# Mutating a nanobody against a GRAM domain-containing protein

The target is a GRAM domain-containing protein from Actinomycetes.

Target sequence: MNNGDHVVLRAMANLWRGAESVGGRLTLTDQHLSFRAHALNLQTAPLDIPVGQIVGTRKYRNMGFVPNGLAVLTRDGVEYRFVVRKRDRWIERLAELTS

Starting nanobody, numbered sequentially along the chain: EVQLVESGGGLVQPGGSLRLSCAASGSSISNNYVAWYRQAPGKGRELVAGISSDGRIYYADSVKGRFTISRDNAKNTLYLQMNSLRPEDTAVYYCAFVEDPDDGPPFEFYWGQGTLVTVSS

Predicted structure:
């Protein structure tokens, strides 16, 4: 179920859940940042983060090494660690929607 | 399918040396991220050394000057030369491979089965 009107970015991504990296699809709309695990990984609940709850982003090195980590920080102090290609595009678009 | 097979582990005394090998099949290790990780009993898996897709080399501080990572692209094989071994280097060592294609899924980590290194006096 899509929650936003206009898709700004959509790509395959991973979401870290503790020690597990869950593959799925990350979608940014003008209303939400949403993650949906691939069909074969049905154990991971959907994630929907309202854009208004996002306070910032942080680059990190995935597994301590690969420079494709994007952390999204929310007002309630939660940090969601994603792995995405072209993370500067995601950072730019998130900044536009949250500024 | 990418497969990684580590070898070269064993029992060695402190101060000794071992050379680990990781034979890769199913994809080329050139232009990709390749690394050695290790896991000591009761601990998480930690990065030891890596070669990035552009050829830059990284070492954990605990192994700098003692370990050397290298690769042979023609044989599609990654190596870890371990010198001046210490008891705290005791761990299962894993080869890791991360494809970095231009398009498609962001990454999938491929792991070998691991090779045990025991450093004991």
């Amino acid at each position: 179920m899509n929650n936003g009107d206009h898709v700004v970015l959509r790509a395959m991504a991973n979401l870290w859940r503790g020690a597990e990296s869950v593959g799925g699809r990350l979608t940014l709309t003008d209303q939400h940042l949403s993650f949906r695990a691939h069909a074969l990984n049905l154990q991971t609940a959907p994630l929907d983060i309202p854009v208004g709850q996002i306070v910032g982003t942080r680059k990190y090195r995935n597994m301590g090494f690969v420079p494709n980590g994007l952390a999204v920080l929310t007002r309630d102090g939660v940090e969601y660690r994603f792995v995405v290609r072209k993370r500067d595009r995601w950072i730019e678009r998130l900044a536009e929607l949250t500024s | 399918e990418v497969q990684l097979v580590e070898s070269g582990g064993g029992l060695v005394q402190p101060g000794g040396s071992l050379r680990l090998s990781c034979a890769a099949s199913g994809s080329s290790i050139s232009n990709n991220y390749v690394a050695w990780y290790r896991q000591a009993p009761g601990k998480g898996r930690e990065l030891v050394a890596g070669i990035s897709s552009d050829g830059r080399i990284y070492y954990a501080d605990s192994v700098k000057g003692r370990f050397t990572i290298s690769r042979d692209n023609a044989k599609n094989t990654l190596y870890l030369q371990m010198n001046s071994l210490r008891p705290e280097d005791t761990a299962v060592y894993y080869c890791a491979f991360v494809e970095d294609p231009d398009d498609g899924p962001p990454f999938e980590f491929y792991w070998g089965q691991g090779t045990l290194v025991t450093v004991s006096s």

Every structure and outcome here is computed, and no binding has been measured.

## CDR3 and its surroundings

Does mutating the binder's Asp100 to Arg leave binding unchanged?

Prediction: No, binding goes down. Asp100, in CDR3, forms a salt bridge with the target's Arg85. Arginine puts a second positive charge there, probably turning attraction into repulsion, and the complex can no longer be modelled reliably. The starting nanobody remains the working design, on which each new design is built.

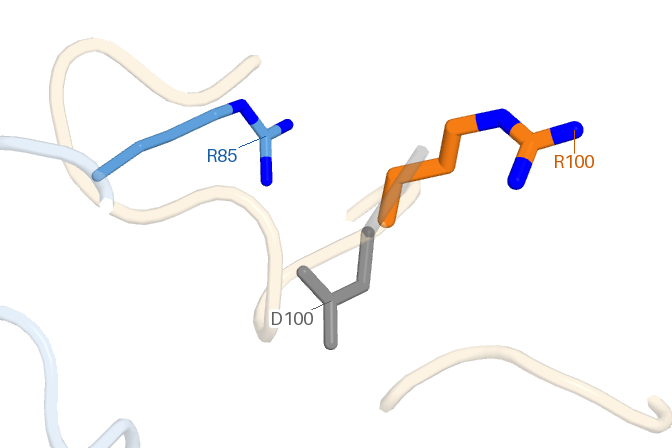
Asp100 to Arg on the earlier pose, beside target Arg85, with the old side chain gray, the new one orange and the target's residues blue. Only one of the repeated predictions is pictured each time, with dashes for its possible hydrogen bonds; the description keeps to bonds found in a majority of the models.

If the working design acquires Pro101 to Glu, which way does binding move?

Prediction: Probably nowhere. This CDR3 residue hydrogen-bonds to target Arg85 through its backbone, which glutamate does as well as proline. Nearby, the binder's Phe107 trades target Val66 for Asn14, and other small gains and losses seem to cancel. The mutation is not kept.

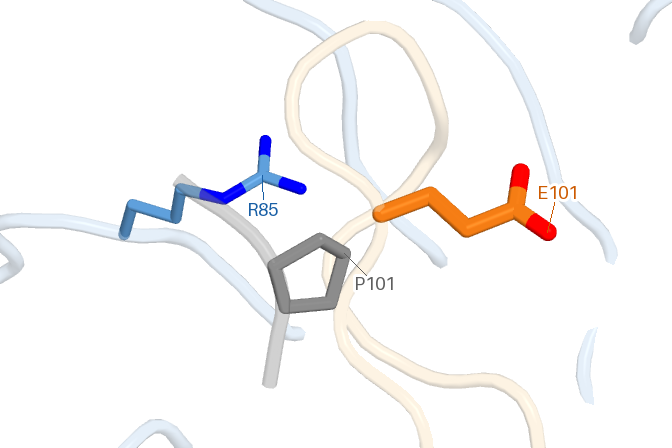
Pro101 to Glu, with target Arg85.

Would I regret ordering a design with both Gly50 to Tyr and Pro106 to Tyr?

Prediction: Probably, as binding gets worse. Gly50 in CDR2 only grazes target Phe65, while Pro106 in CDR3 rests against target Met12, Ala13, Val83 and Val84. With two bulky rings added, no dependable binding arrangement emerges, and this design alone cannot say which is responsible.

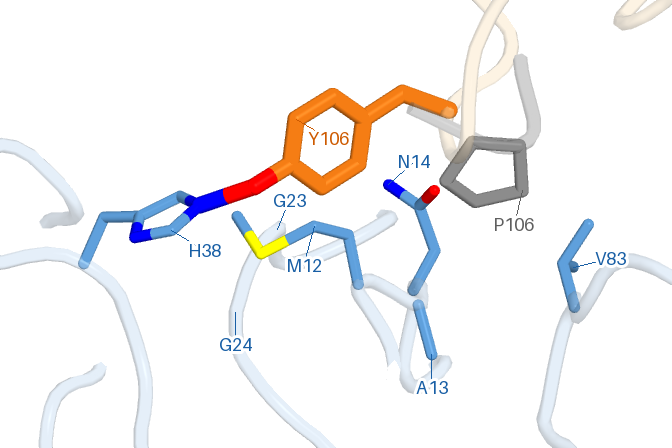
Pro106 to Tyr, among target Met12, Ala13, Asn14, His38 and Val83.

Is the design with only Pro106 to Tyr the better binder?

Prediction: No, it is worse, and its placement is again uncertain. Proline offers a compact nonpolar ring and restrains the loop's backbone. Tyrosine probably fits the patch around target Met12 less well and loosens the loop too.

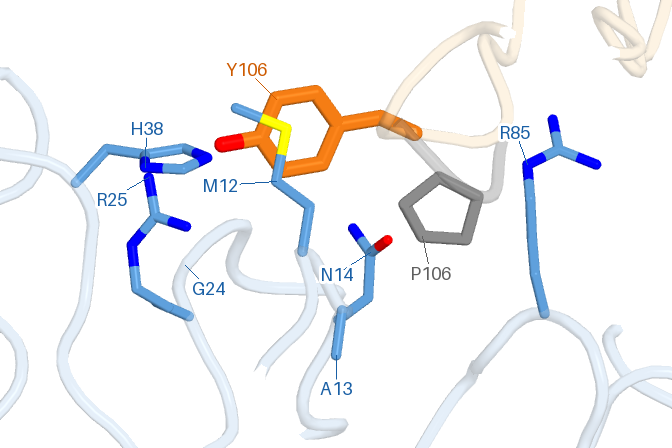
Pro106 to Tyr on the earlier pose, near target Met12, Ala13, Asn14 and His38.

What do Gly50 to Phe and Pro106 to Tyr together do to affinity?

Prediction: They lower it sharply, leaving no trustworthy pose. The drop exceeds that of Tyr106 alone, so Phe50 appears to add harm, perhaps by crowding target Phe65. Why the similarly sized Tyr50 costs less is unclear.

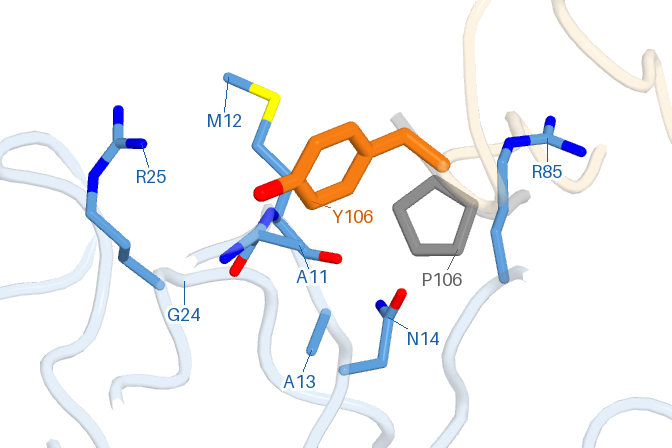
Pro106 to Tyr on the earlier pose, near target Met12, Ala13, Asn14 and Arg85.

With Asp103 to Ala, does the binder become less sticky toward the target?

Prediction: No, it is about equally sticky. Asp103 in CDR3 only brushes target Arg85, and alanine makes no lasting contact, so this side chain seems dispensable. The binder's Asp100 and Pro101 lose their bonds to Arg85, while new packing on target Asn68 and Val66 may compensate. The working design keeps Asp103.

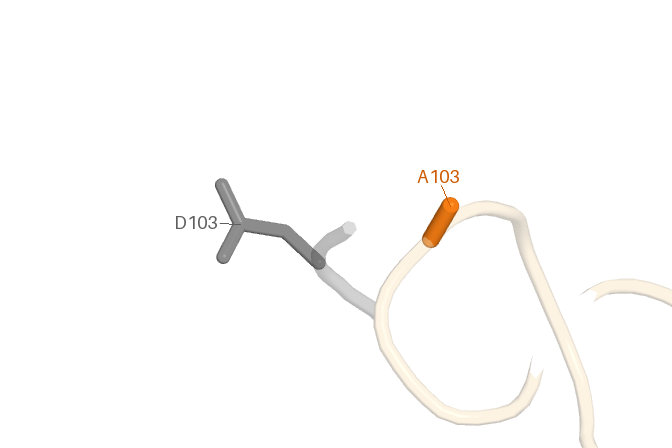
Asp103 to Ala, with no target residue close enough to be drawn.

## The CDRs facing the target's Phe65 and Arg85

Is binding unchanged by Gly50 to Asn?

Prediction: No, it falls steeply, and the binder finds no settled position. Even a modest polar side chain is costly here. Glycine may leave room for target Phe65, or allow a CDR2 backbone shape that other residues disturb.

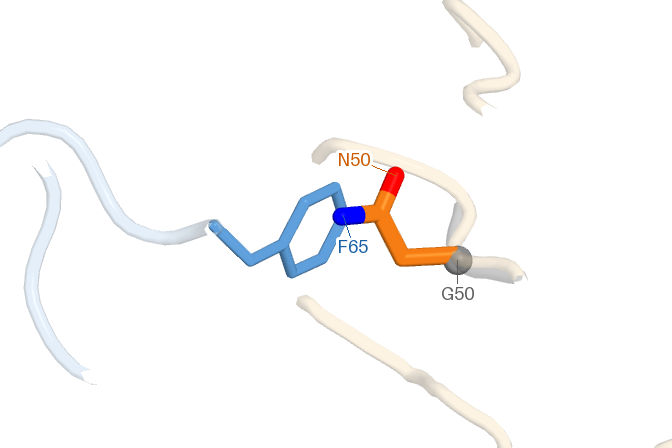
Gly50 to Asn on the earlier pose, beside target Phe65.

Suppose the working design takes on Gly50 to Leu and Pro101 to Trp. Where does binding go?

Prediction: Far downward, most likely. Leucine adds bulk near target Phe65, and tryptophan replaces a proline whose backbone bonds to target Arg85. The resulting complex is too uncertain to read contacts from. The earlier designs make position 50 a suspect, but neither mutation is tried alone.

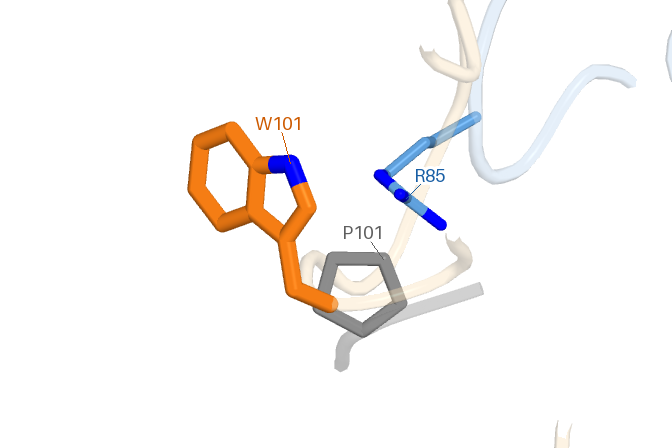
Pro101 to Trp on the earlier pose, beside target Arg85.

Is Tyr33 to Met with Gly104 to Ala an order I would regret?

Prediction: Probably, since binding weakens and the pose becomes doubtful. Tyr33 in CDR1 lays its ring against target Phe65, Val66 and Pro67, a broad contact that methionine may not reproduce. Gly104 in CDR3 bonds to target Arg85 through a backbone that alanine could constrain. Either or both may be at fault.

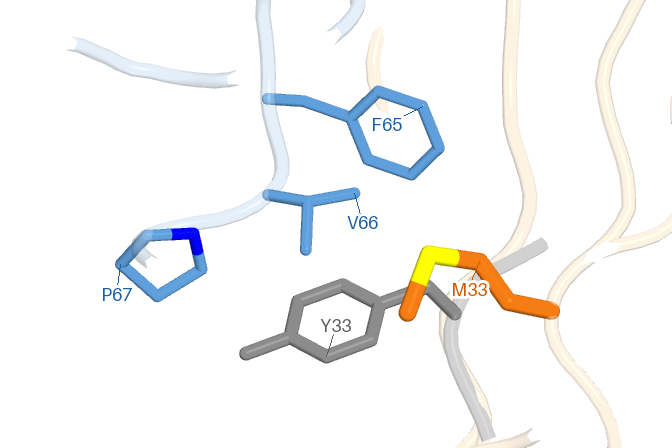
Tyr33 to Met, with target Phe65, Val66 and Pro67.

Does Asp100 to Glu make the better binder?

Prediction: No, a worse one, with no convincing pose. Glutamate keeps the negative charge that pairs with target Arg85 but carries it one carbon farther out. Charge alone is evidently insufficient, and aspartate's shorter reach may suit the salt bridge or the loop's shape.

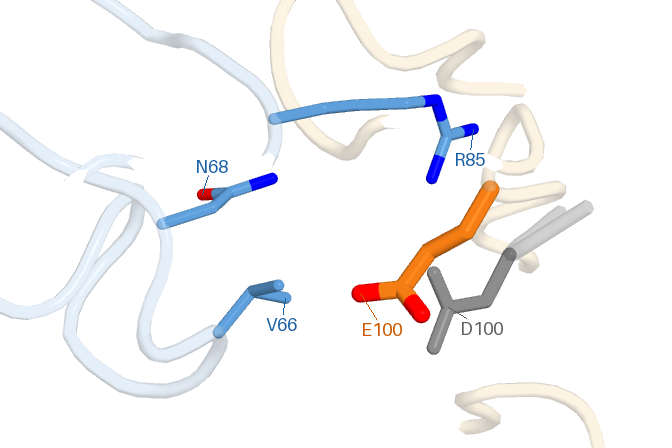
Asp100 to Glu on the earlier pose, near target Val66, Asn68 and Arg85.

What does Ser52 to Thr do to affinity?

Prediction: It raises it. Both residues only skim target Phe65 from CDR2, so direct contact does not explain the gain. Elsewhere, the binder's Leu47 picks up target Gly64 and its Pro105 picks up Ala13 and Gly23, while Pro106 and Phe107 shed some packing. Threonine's extra methyl may subtly reseat the binder. Thr52 enters the working design.

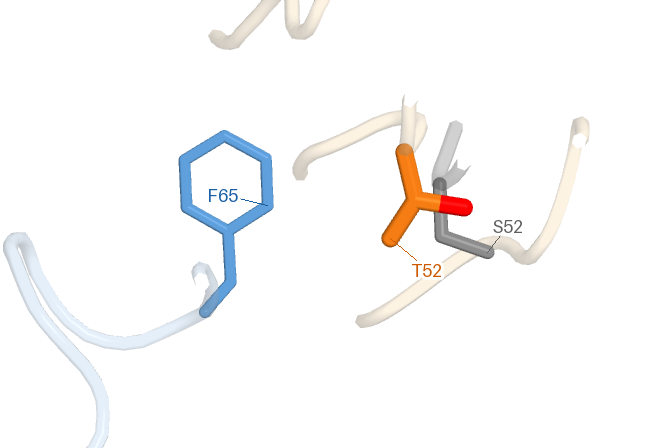
Ser52 to Thr, beside target Phe65.

## Along the length of CDR3

Does Val98 to Ile make the binder less sticky?

Prediction: No, it becomes stickier. Valine, near the start of CDR3, has no steady hold on the target. Isoleucine, one carbon larger, reaches target Met63, Phe65 and Val66, apparently filling a gap against this hydrophobic loop. The binder's Phe109 also gains contact with target Trp16. Ile98 is carried forward alongside Thr52.

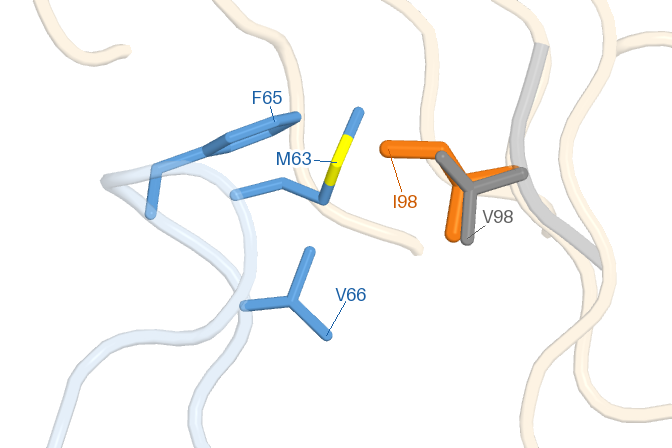
Val98 to Ile, with target Met63, Phe65 and Val66.

Does Pro105 to Glu leave binding as it is?

Prediction: No, binding goes down. In the working design, Pro105 lies against target Met12, Ala13, Gly23 and His38. Glutamate gives up that packing and makes only a backbone hydrogen bond to target Arg85. The binder's Pro106 takes over Met12 and Gly23, but its Tyr33, Ile98 and Asp100 each lose a contact, and the exchange seems a poor one.

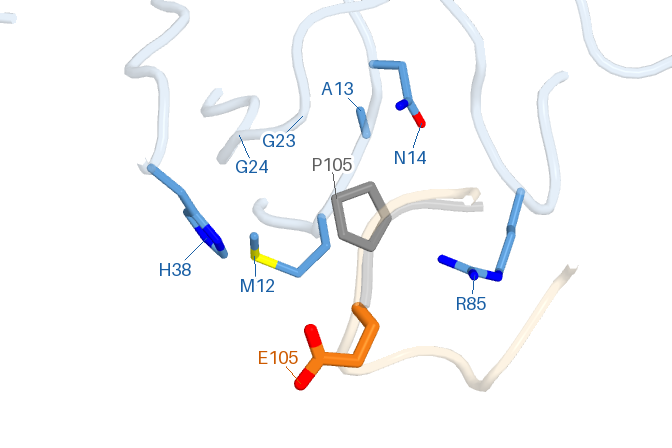
Pro105 to Glu, near target Met12, Ala13, Gly23, His38 and Arg85.

If the working design acquires both Pro105 to Glu and Phe109 to Tyr, which way does binding move?

Prediction: Upward, most likely. Phe109 rests on target Trp16. Tyrosine keeps that contact, adds packing on target Ser21 and Met63, and hydrogen-bonds to Ser21 and Asn62, plausibly through its new hydroxyl. Glu105 now bonds to target His38 as well as Arg85.

Since Glu105 alone is unfavorable, Tyr109 makes the difference, although whether it would do as well beside Pro105 is untested. Both mutations join the working design.

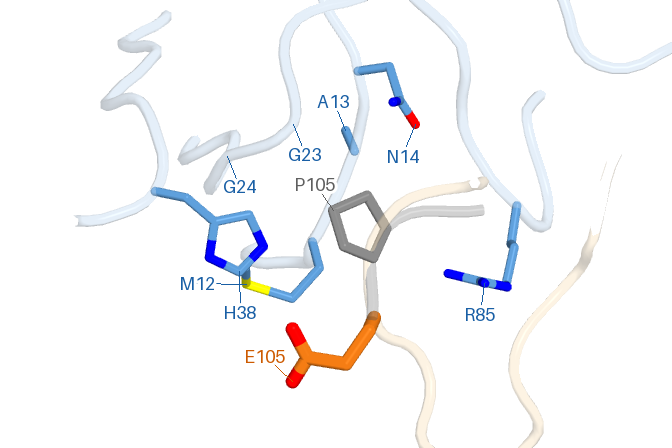
Pro105 to Glu in the design that also carries Tyr109, near target Met12, Gly23, His38 and Arg85.

Would I be sorry to have ordered Ile98 to Leu?

Prediction: Probably, because binding gets worse. Ile98 now sits against target Met63 and Phe65, whereas leucine touches Val66 instead. The two side chains are the same size but branch at different carbons, so shape appears to matter as well as hydrophobicity. Ile98 stays.

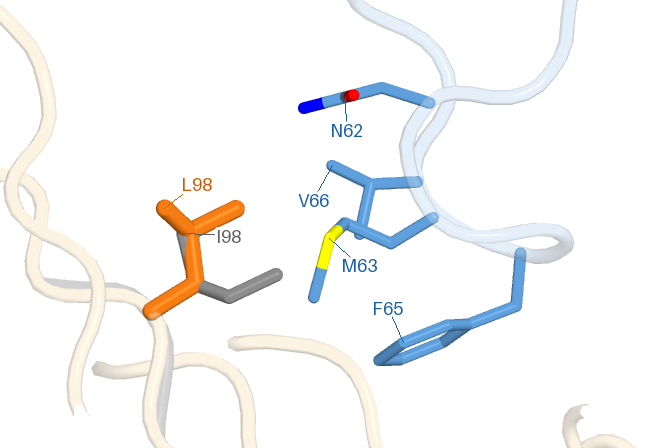
Ile98 to Leu, with target Asn62, Met63, Phe65 and Val66.

## CDR1 and CDR3 side chains

Is a design with Ala35 to Trp and Asp100 to Val the better binder?

Prediction: No, it is far worse. Ala35 in CDR1 meets target Phe65. Tryptophan also reaches target Met63, but the binder's Tyr37 and Ile98 lose their hold on that residue, including Tyr37's hydrogen bond to its backbone. The large ring may displace them. Valine, meanwhile, cannot form the salt bridge to target Arg85, so the blame cannot be divided.

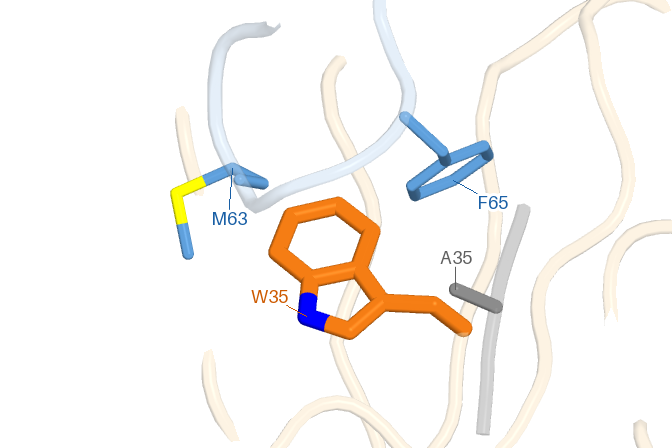
Ala35 to Trp, with target Met63 and Phe65.

How does Ala35 to Val affect affinity?

Prediction: It lowers it greatly, and the binder's position on the target becomes unclear. Valine is nonpolar like alanine and only two carbons larger, which suggests that the space against target Phe65 is already full.

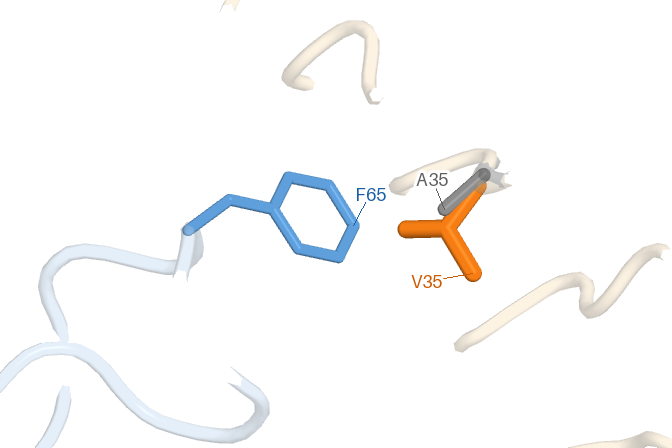
Ala35 to Val on the earlier pose, beside target Phe65.

With Phe107 to Asp, is the binder less sticky?

Prediction: Yes, much less, and no reliable complex is found. Phe107 in CDR3 nestles against target Asn68, Val83 and Arg85 while its backbone bonds to target Asn14. Aspartate might seem a natural partner for Arg85, but a small charged group probably cannot replace the ring's broad packing.

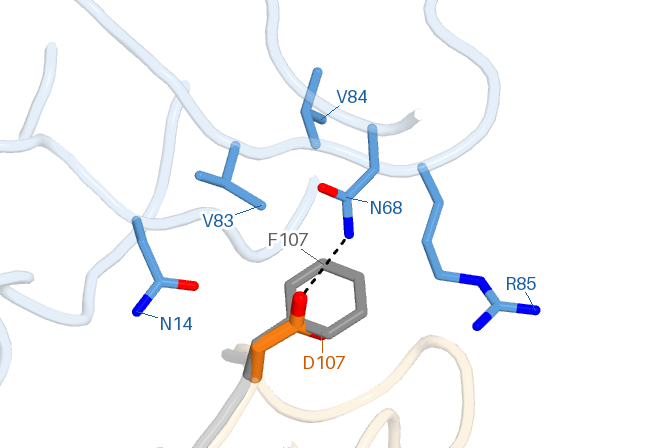
Phe107 to Asp, among target Asn14, Asn68, Val83, Val84 and Arg85.

Does Ala35 to Thr leave binding unchanged?

Prediction: No, binding drops a long way. Threonine still touches target Phe65, but the binder's Ile98 no longer does. That one loss hardly accounts for so large a fall, though it fits the inference that anything bigger than alanine crowds this spot.

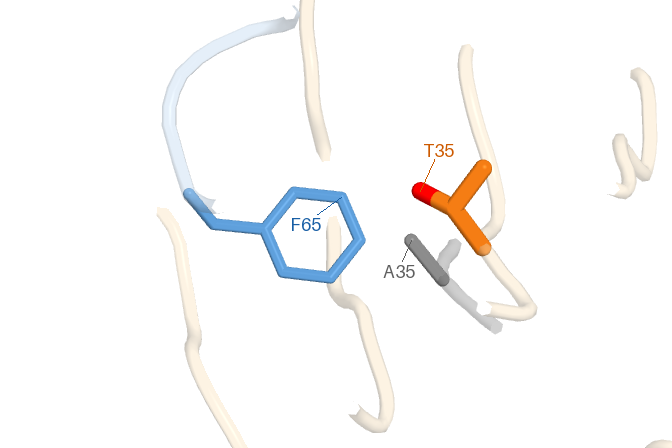
Ala35 to Thr, beside target Phe65.

## What this target wants from a binder

The best design combines Ser52 to Thr, Val98 to Ile, Pro105 to Glu and Phe109 to Tyr. It is predicted to bind far better than the starting nanobody, with a confidently modelled interface.

Final sequence: EVQLVESGGGLVQPGGSLRLSCAASGSSISNNYVAWYRQAPGKGRELVAGITSDGRIYYADSVKGRFTISRDNAKNTLYLQMNSLRPEDTAVYYCAFIEDPDDGEPFEYYWGQGTLVTVSS

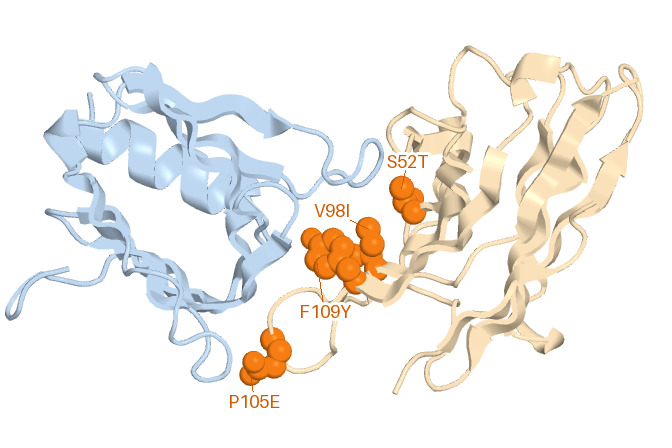
The final complex, with the target pale blue, the binder pale orange and the mutated side chains as orange spheres.

The predictions favor a close hydrophobic fit around the target's loop from Met63 to Val66. The binder's Tyr33, Tyr37, Leu47, Tyr58 and Trp111 line this loop, and Ile98 suits it better than valine or leucine. Alanine at 35 and glycine at 50 appear to leave the room that target Phe65 needs, and threonine at 52 seems to help indirectly.

Along the rest of CDR3, they favor aspartate at 100 and backbone hydrogen bonds from Gly104 and Glu105 to target Arg85, a compact proline at 106 and an aromatic ring at 107. Position 109 benefits from tyrosine, which both packs and hydrogen-bonds around target Trp16, Ser21 and Asn62. Glu105 is supported only in its company. Positions 101 and 103 each tolerate a substitution without gaining from it.

The changes to avoid, on these predictions, are added bulk at binder positions 35, 50 and 106, a longer or oppositely charged side chain at 100, and an acid in place of the ring at 107.